Reading a Helical Groove: A Minibinder Against a TPR Protein

The target is a TPR repeat-containing protein from Anabaena. TPR repeats are pairs of helices that often serve as docking surfaces for other proteins. The site here poses a mixed chemical problem. Much of it is greasy, with leucine, valine, isoleucine and aromatic side chains along its helices, but serines, tyrosines, a histidine and several charged residues are threaded through it. A binder has to fill the greasy parts without stranding polar groups. The one studied here is a 93-residue minibinder made mostly of helices.

Nothing here was tested at the bench: structures and outcomes alike are computed by a structure prediction model.

Target sequence: MAIANAYKKQYSISFVYSSYLLGLVTGHVLKIWNSKHREYSNGNHEIAIDCFSRVILDQRTLASFLVKFGMETLDATGNVKYLSKAIELDNNLKHDYRLFERLGISYYNIAKANSEKFSENIEKSIINFQLALGLNPGNPNLSNYLANAKQLNQHEN

Starting binder sequence: SLEEAEEKLIEKLEEALKFLEENEDNFSDEEKAKTFKMLKDLTNMKISIGEEAFKDDEKIQELLKKLKEAVDNGDFYEMYDVIGEIHEELINL

Computed backbone of the complex, before any changes:
């Protein structure tokens, strides 16, 4: 018993070093994918989703990744595509008001940027804020977002 | 042997780090998939060695199971987190 534990400790020293190295490798892979895919996917979000789906085979895991990736992108069109795909892949995400809050904000920004499709996008913004508020009633930020979107819709007509 | 397997794992990890550092600006989508495959292969080697080396350690076995599930699901963020947990557990032995 004591001899076996001492032998195990000797192996643990070597295994600590390989754990450290594996951590560095994993970190590099994450940095390479995260930075390159964000840069690479500015304007090619469907291609980015396709690339991720070839590596991340589990739908729930892919959905979780797309939420994290989508929340980190500053591109409103990207936000919509990544979060919408995540919700499609994992029905449990339909209970998270924060996804609909972000979608509402993203559609609002798209509507402001594109007057030709204003009505379509501002309506989607309102719908998503309503969904978020239904999931988190009484949230003053959501109420303000919804009121602002409705006011913009009425003003721009 | 277990020792030979661990030495080979370390050698492969060091080669992987060199590869990643030398090519970081030139990865195509196909090459990105290769980096994920490389990471999965190295992590599976680590799991296999760890399962044998620490077969009587319940906490390490639990963490290796979590890591194996993360690998099988392609959950690279979970892999990173669990590798860190294993490292922390090992330095406290």
């Amino acid at each position: 018993m004591a001899i076996a534990n001492a032998y195990k400790k000797q192996y643990s020293i070597s295994f600590v070093y390989s754990s450290y190295l594996l951590g560095l490798v994993t970190g590099h892979v994450l940095k390479i994918w995260n930075s390159k895919h964000r840069e690479y996917s500015n304007g090619n979000h469907e291609i980015a989703i396709d690339c991720f789906s070839r590596v991340i085979l589990d739908q729930r895991t892919l959905a979780s990744f797309l939420v994290k990736f989508g929340m980190e992108t500053l591109d409103a069109t990207g936000n919509v595509k990544y979060l919408s795909k995540a919700i499609e892949l994992d029905n449990n995400l339909k209970h998270d008001y924060r996804l609909f809050e972000r979608l509402g904000i993203s559609y609002y920004n798209i509507a402001k940027a594109n007057s030709e499709k204003f009505s379509e996008n501002i309506e989607k913004s309102i719908i998503n804020f309503q969904l978020a508020l239904g999931l988190n009633p009484g949230n003053p930020n959501l109420s303000n977002y919804l009121a602002n979107a409705k006011q913009l819709n009425q003003h721009e007509n | 042997s277990l020792e030979e397997a661990e030495e080979k794992l370390i050698e492969k990890l060091e080669e992987a780090l060199k590869f990643l550092e030398e090519n970081e600006d030139n990865f195509s989508d196909e090459e990105k998939a290769k980096t994920f495959k490389m990471l999965k292969d190295l992590t599976n080697m680590k799991i296999s060695i760890g399962e044998e080396a620490f077969k009587d350690d319940e906490k390490i076995q639990e963490l290796l199971k979590k890591l194996k599930e993360a690998v099988d699901n392609g959950d690279f963020y979970e892999m990173y987190d669990v590798i860190g947990e294993i490292h922390e557990e090992l330095i406290n032995l």

Each step changes the parent sequence, meaning the best-ranked design so far. A change is carried forward only if the new design ranks better.

1. What happens if helix 1 takes Glu6Phe/Leu17Phe and helix 2 takes Lys46Val? Prediction: the variant ranks worse, so the parent sequence stays. In the parent, Glu6 hydrogen-bonds to the target's Ser14 and Ser18, Leu17 sits against its Leu24 and Val25, and Lys46 hydrogen-bonds to its Ser18 and Ser19. The model does not place the variant reliably, so its new contacts can't be read. A likely reason is that two polar side chains facing serines are replaced by greasy ones, though the three changes can't be separated.

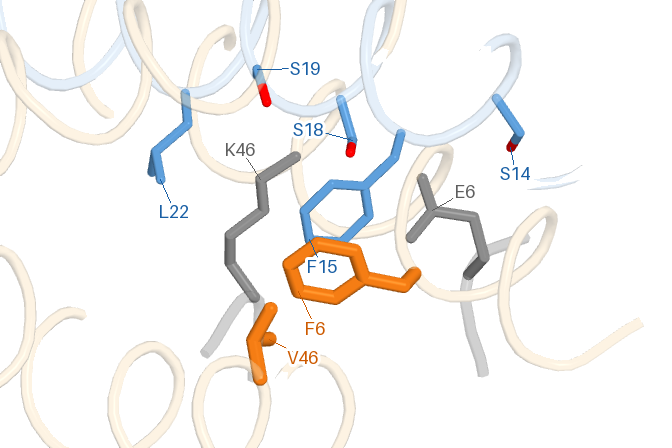
Close-up of Lys46Val and Glu6Phe near the target's Ser14, Phe15, Ser18, Ser19 and Leu22, with the old side chains in gray, the new ones in orange and the target's residues in blue. In every panel, a dashed line is a polar contact in that particular model; the text goes by what most predictions agree on, which may be fewer bonds.

2. Does helix 4 need its tyrosine at position 77, or will Tyr77Gln do? Prediction: the effect is positive, and Gln77 joins the parent sequence. Tyr77 lies against the target's Leu30 and Phe65, while Gln77 keeps only a slight touch on Leu30. The change stands alone, so the gain belongs to it, but the contacts don't explain it: there are fewer of them, not more.

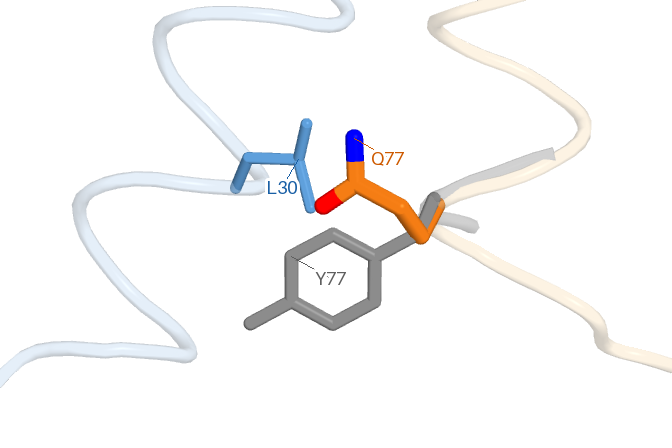
Close-up of Tyr77Gln beside the target's Leu30.

3. Next door on helix 4, can a charge replace an aromatic ring, as in Phe76Asp? Prediction: predicted binding is reduced, and Phe76 stays. The ring rests on the target's Leu30 and Trp33, and with Asp76 the model no longer settles on a dependable pose. The probable cause is that a negative charge is a poor match for such greasy neighbors.

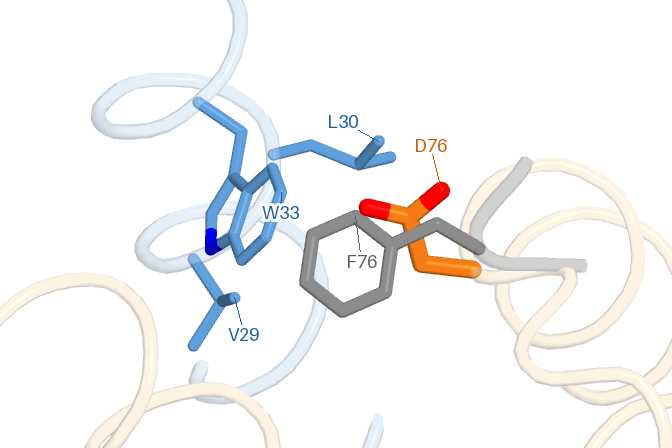
Close-up of Phe76Asp near the target's Val29, Leu30 and Trp33.

4. What do Lys46Phe on helix 2, Phe54Tyr in the following loop and Leu90Ala on helix 4 do together? Prediction: the modelled interface improves, and all three are carried forward. Lys46 had hydrogen bonds to the target's Phe15 backbone and Ser18; Phe46 instead packs against Phe15, Ser18, Ser19 and Leu22. Tyr54 keeps Phe15 and adds Tyr11 and hydrogen bonds to Ser12. Ala90 still reaches Phe15 and Val16, and now Tyr11. Glu6 loses some contacts in exchange. The tyrosine's hydroxyl, which phenylalanine lacks, may help, but no single change can claim the gain.

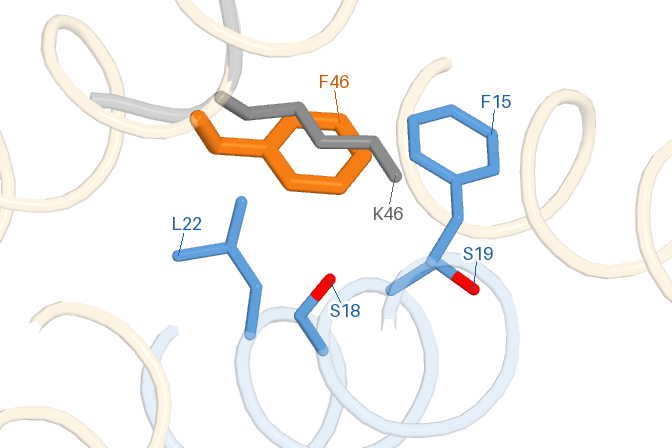
Close-up of Lys46Phe near the target's Phe15, Ser18, Ser19 and Leu22.

5. Is an aromatic ring needed in the loop after helix 1, or does Phe27Leu serve as well? Prediction: predicted binding is essentially unchanged, so Phe27 stays. Phe27 packs against the target's Ile32, and the smaller Leu27 only grazes it. Perhaps this contact contributes little, since weakening it costs nothing visible.

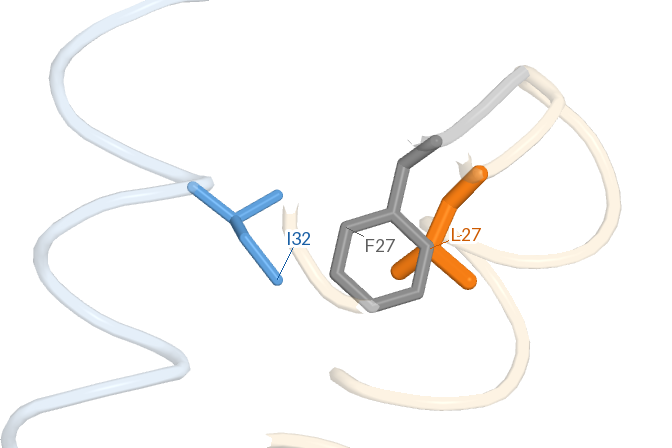
Close-up of Phe27Leu beside the target's Ile32.

6. Can the binder's tail be made less polar with Glu89Ser/Ile91Leu on helix 4 and Asn92Val just beyond it? Prediction: the variant ranks lower, and the parent sequence stands. Glu89 goes from packing on the target's Tyr11 to a faint touch as Ser89, and Val92 loses the contact Asn92 had with Lys8. Residue 91 brushes Val16 either way. The shorter Ser89 may simply reach less far, but the three changes arrive together.

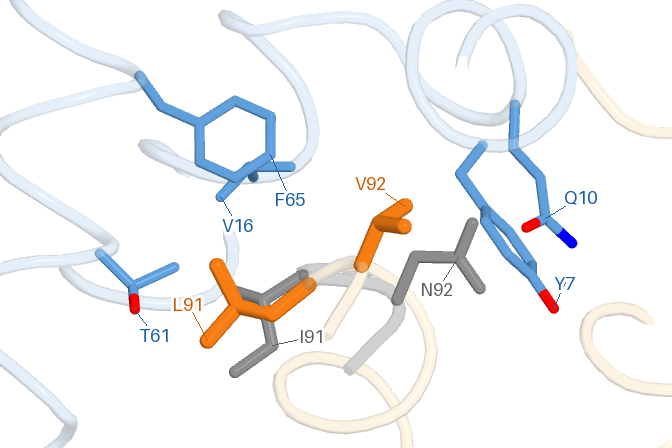
Close-up of Asn92Val and Ile91Leu near the target's Tyr7, Gln10, Val16, Thr61 and Phe65.

7. What follows from Lys32Ser/Ala53Lys on helix 2 with Glu69Ile on helix 3? Prediction: the effect is positive, and the trio enters the parent sequence. Ala53 has no steady contact with the target, whereas Lys53 hydrogen-bonds to its Ser12 and Ser14. Ser32 has a lighter touch on Ile32 than Lys32 had, and residue 69 stays clear of the target throughout. The new polar partners for the serines are a plausible source of the gain, though not an isolated one.

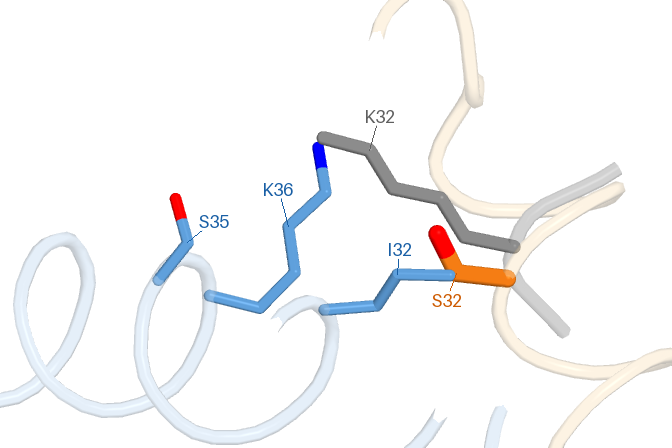
Close-up of Lys32Ser near the target's Ile32, Ser35 and Lys36.

8. Does trimming one carbon near the end of helix 4, Ile91Val, matter? Prediction: the two designs rank about level, and Ile91 remains. The isoleucine lightly touches the target's Ala2 and Val16, and the valine only Val16. Such a small change at so marginal a contact would be expected to do little.

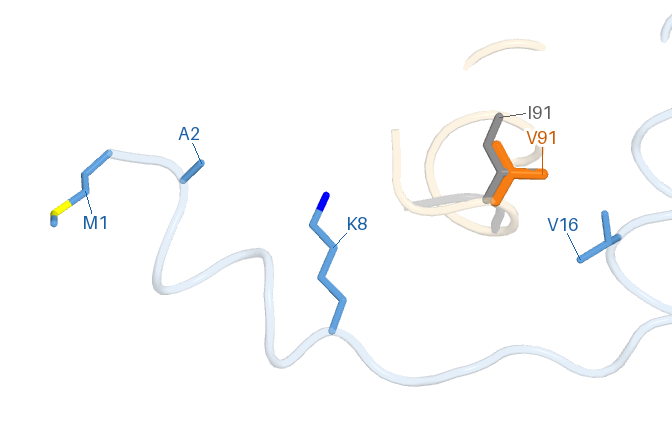
Close-up of Ile91Val near the target's Met1, Ala2, Lys8 and Val16.

9. Can Glu21Arg on helix 1 and Thr35Ile/Leu39Ile on helix 2 add contact? Prediction: they add some, yet predicted binding holds steady, so none is kept. Arg21 gains a hydrogen bond to the target's His28, Ile35 packs more firmly on Val29 and Ile32, and Ile39 adds Val25 to Thr26 and Val29. Meanwhile Leu20 loses Val25 and Val29, and Ala33 loses Val55. These losses may offset the gains.

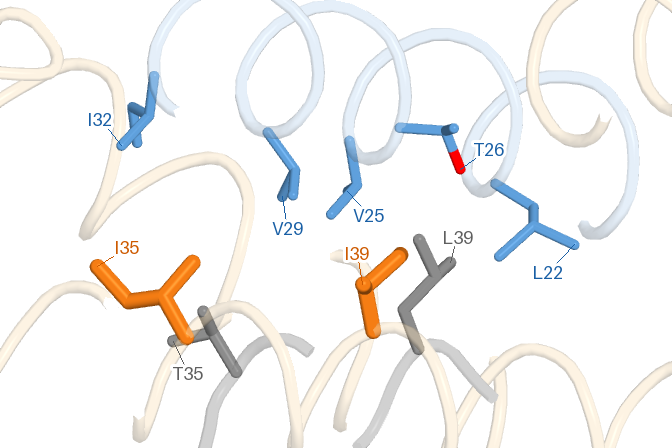
Close-up of Leu39Ile and Thr35Ile near the target's Leu22, Val25, Thr26, Val29 and Ile32.

10. How does the design respond to Ala33Val/Leu39Ala on helix 2 and Gly74Ala in the loop before helix 4? Prediction: the new design ranks higher and becomes the parent sequence. Val33 trades the target's Val55 for Cys51 and Arg54, Ala39 keeps Val29 but gives up Thr26, and Ala74 meets Ile56, which Gly74 did not. Elsewhere, Glu30 forms a salt bridge with Arg54. The added side-chain bulk at 33 and 74 may help, but the shares can't be divided.

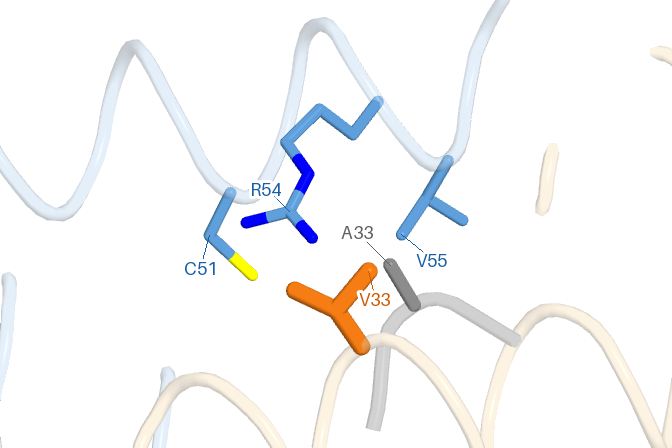
Close-up of Ala33Val near the target's Cys51, Arg54 and Val55.

11. What if helix 1 takes Ala16Gln, helix 2 Lys40Leu and helix 4 Glu89Asp? Prediction: predicted binding is unchanged overall, and the parent sequence is retained. Lys40 gives up its hydrogen bond to the backbone of the target's Val55, since leucine's side chain cannot make one, while Asp89 gains a hydrogen bond to Tyr11. Residue 16 only skims Val25 in both versions. The loss and the gain may balance.

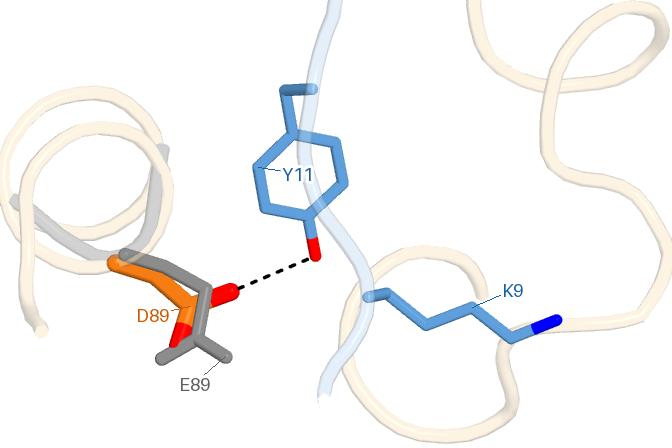
Close-up of Glu89Asp near the target's Lys9 and Tyr11.

12. Would a charge be tolerated on helix 4 at position 90, as Ala90Asp? Prediction: it is, with no clear difference in rank, so Ala90 stays. Asp90 holds on to the target's Phe15 and Val16, loses Tyr11 and gains a hydrogen bond to Ser19. That polar partner may be what makes the charge acceptable here.

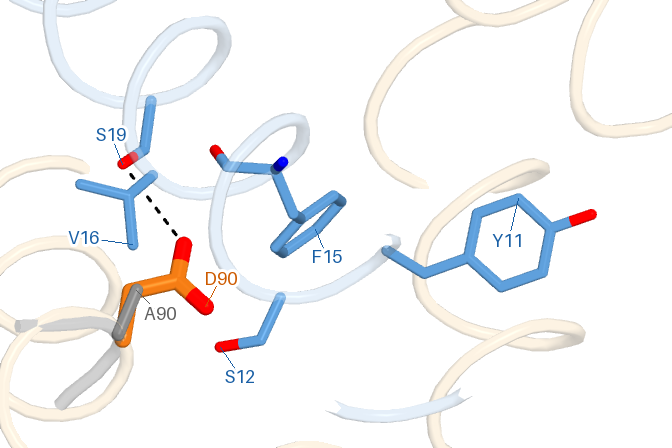
Close-up of Ala90Asp near the target's Tyr11, Ser12, Phe15, Val16 and Ser19.

13. Can three contact residues be swapped at once, with Glu14Gln on helix 1, Phe46Val on helix 2 and Phe76Leu on helix 4? Prediction: the modelled interface deteriorates, and the parent sequence holds. Gln14 loses the hydrogen bond to the target's Tyr17. Val46 keeps Leu22 but drops Phe15, Ser18 and Ser19. Leu76 gains Leu30 and loses Val55. The smaller side chain at 46 probably covers less of the surface, though the blame is shared.

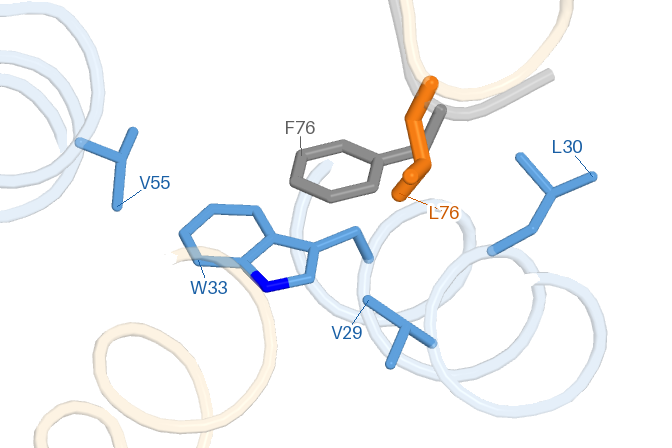
Close-up of Phe76Leu near the target's Val29, Leu30, Trp33 and Val55.

14. Do Glu21Ser on helix 1, Lys37Arg on helix 2 and Ile83Val on helix 4 shift the balance? Prediction: the variant ranks about the same, and nothing is carried forward. Residue 21 barely meets the target's His28 either way. Arg37 hydrogen-bonds to the backbone of Arg54, where Lys37 packs beside that like-charged residue. Val83 keeps Leu22 but loses Thr26, as a smaller side chain might. The net effect is too small to assign.

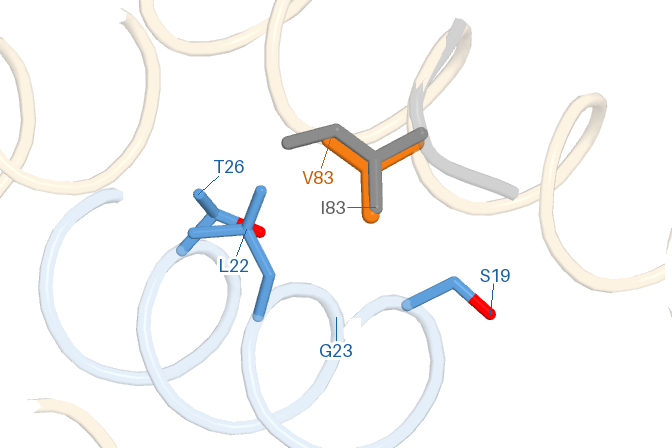
Close-up of Ile83Val near the target's Ser19, Leu22, Gly23 and Thr26.

15. What if helix 1 takes Leu17Val while helix 4 takes Phe76Leu/His87Val? Prediction: the effect is strongly negative, with the variant ranking far worse, so the parent sequence is kept. Val17 loses the target's Val25, and Leu76 again swaps Val55 for Leu30. Val87 keeps Ser19 but loses Tyr20 and the hydrogen bonds to Ser19 and the Val16 backbone. Valine's side chain cannot form those bonds, which may account for part of the drop.

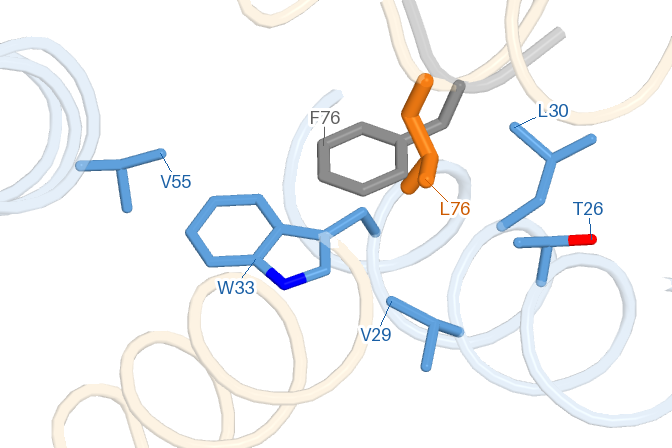
Close-up of Phe76Leu near the target's Thr26, Val29, Leu30, Trp33 and Val55.

The best design overall is therefore the parent sequence set at step 10, and it ranks far better than the starting design.

Final binder sequence: SLEEAEEKLIEKLEEALKFLEENEDNFSDEESVKTFKMAKDLTNMFISIGEEKYKDDEKIQELLKKLKIAVDNADFQEMYDVIGEIHEEAINL

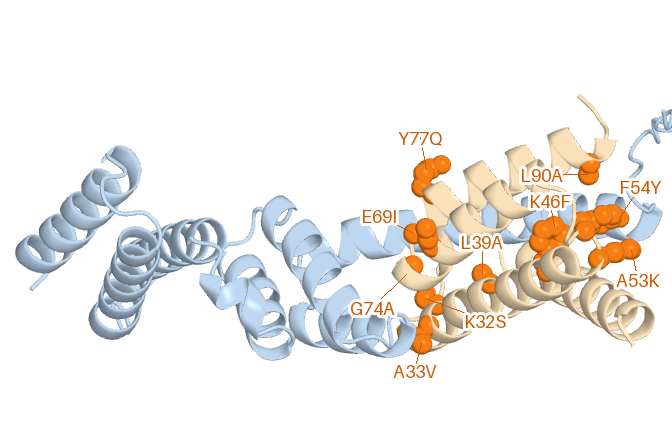
The whole final complex, with the target in pale blue, the binder in pale orange and the side chains that differ from the start as orange spheres.

What does this target want from a binder? The predictions favor greasy side chains facing its greasy helices. Phe76 is the clearest case: aspartate alone ranks worse, and leucine appears only in two losing combinations. At position 46, phenylalanine arrives in a winning set and valine in two losing ones, which suggests that a large aromatic suits this spot. Leu17 looks worth keeping, since both phenylalanine and valine there belong to losing sets.

Polar residues seem to earn their place where the target offers a partner. Glu6, Glu14 and His87 each hydrogen-bond to the target, and each was replaced only in sets that lost. Lys53 and Tyr54, which reach the serines near the start of the site, came in with winning sets.

Bigger is not always better. Glutamine beats tyrosine at position 77 on its own, and alanine at 39 and 90 belongs to winning sets. Positions 27 and 91 tolerate a modest trim by themselves. The predictions advise against placing a charge among the target's Leu30 and Trp33, and against giving up hydrogen bonds for greasy bulk, though the second point rests on combined changes.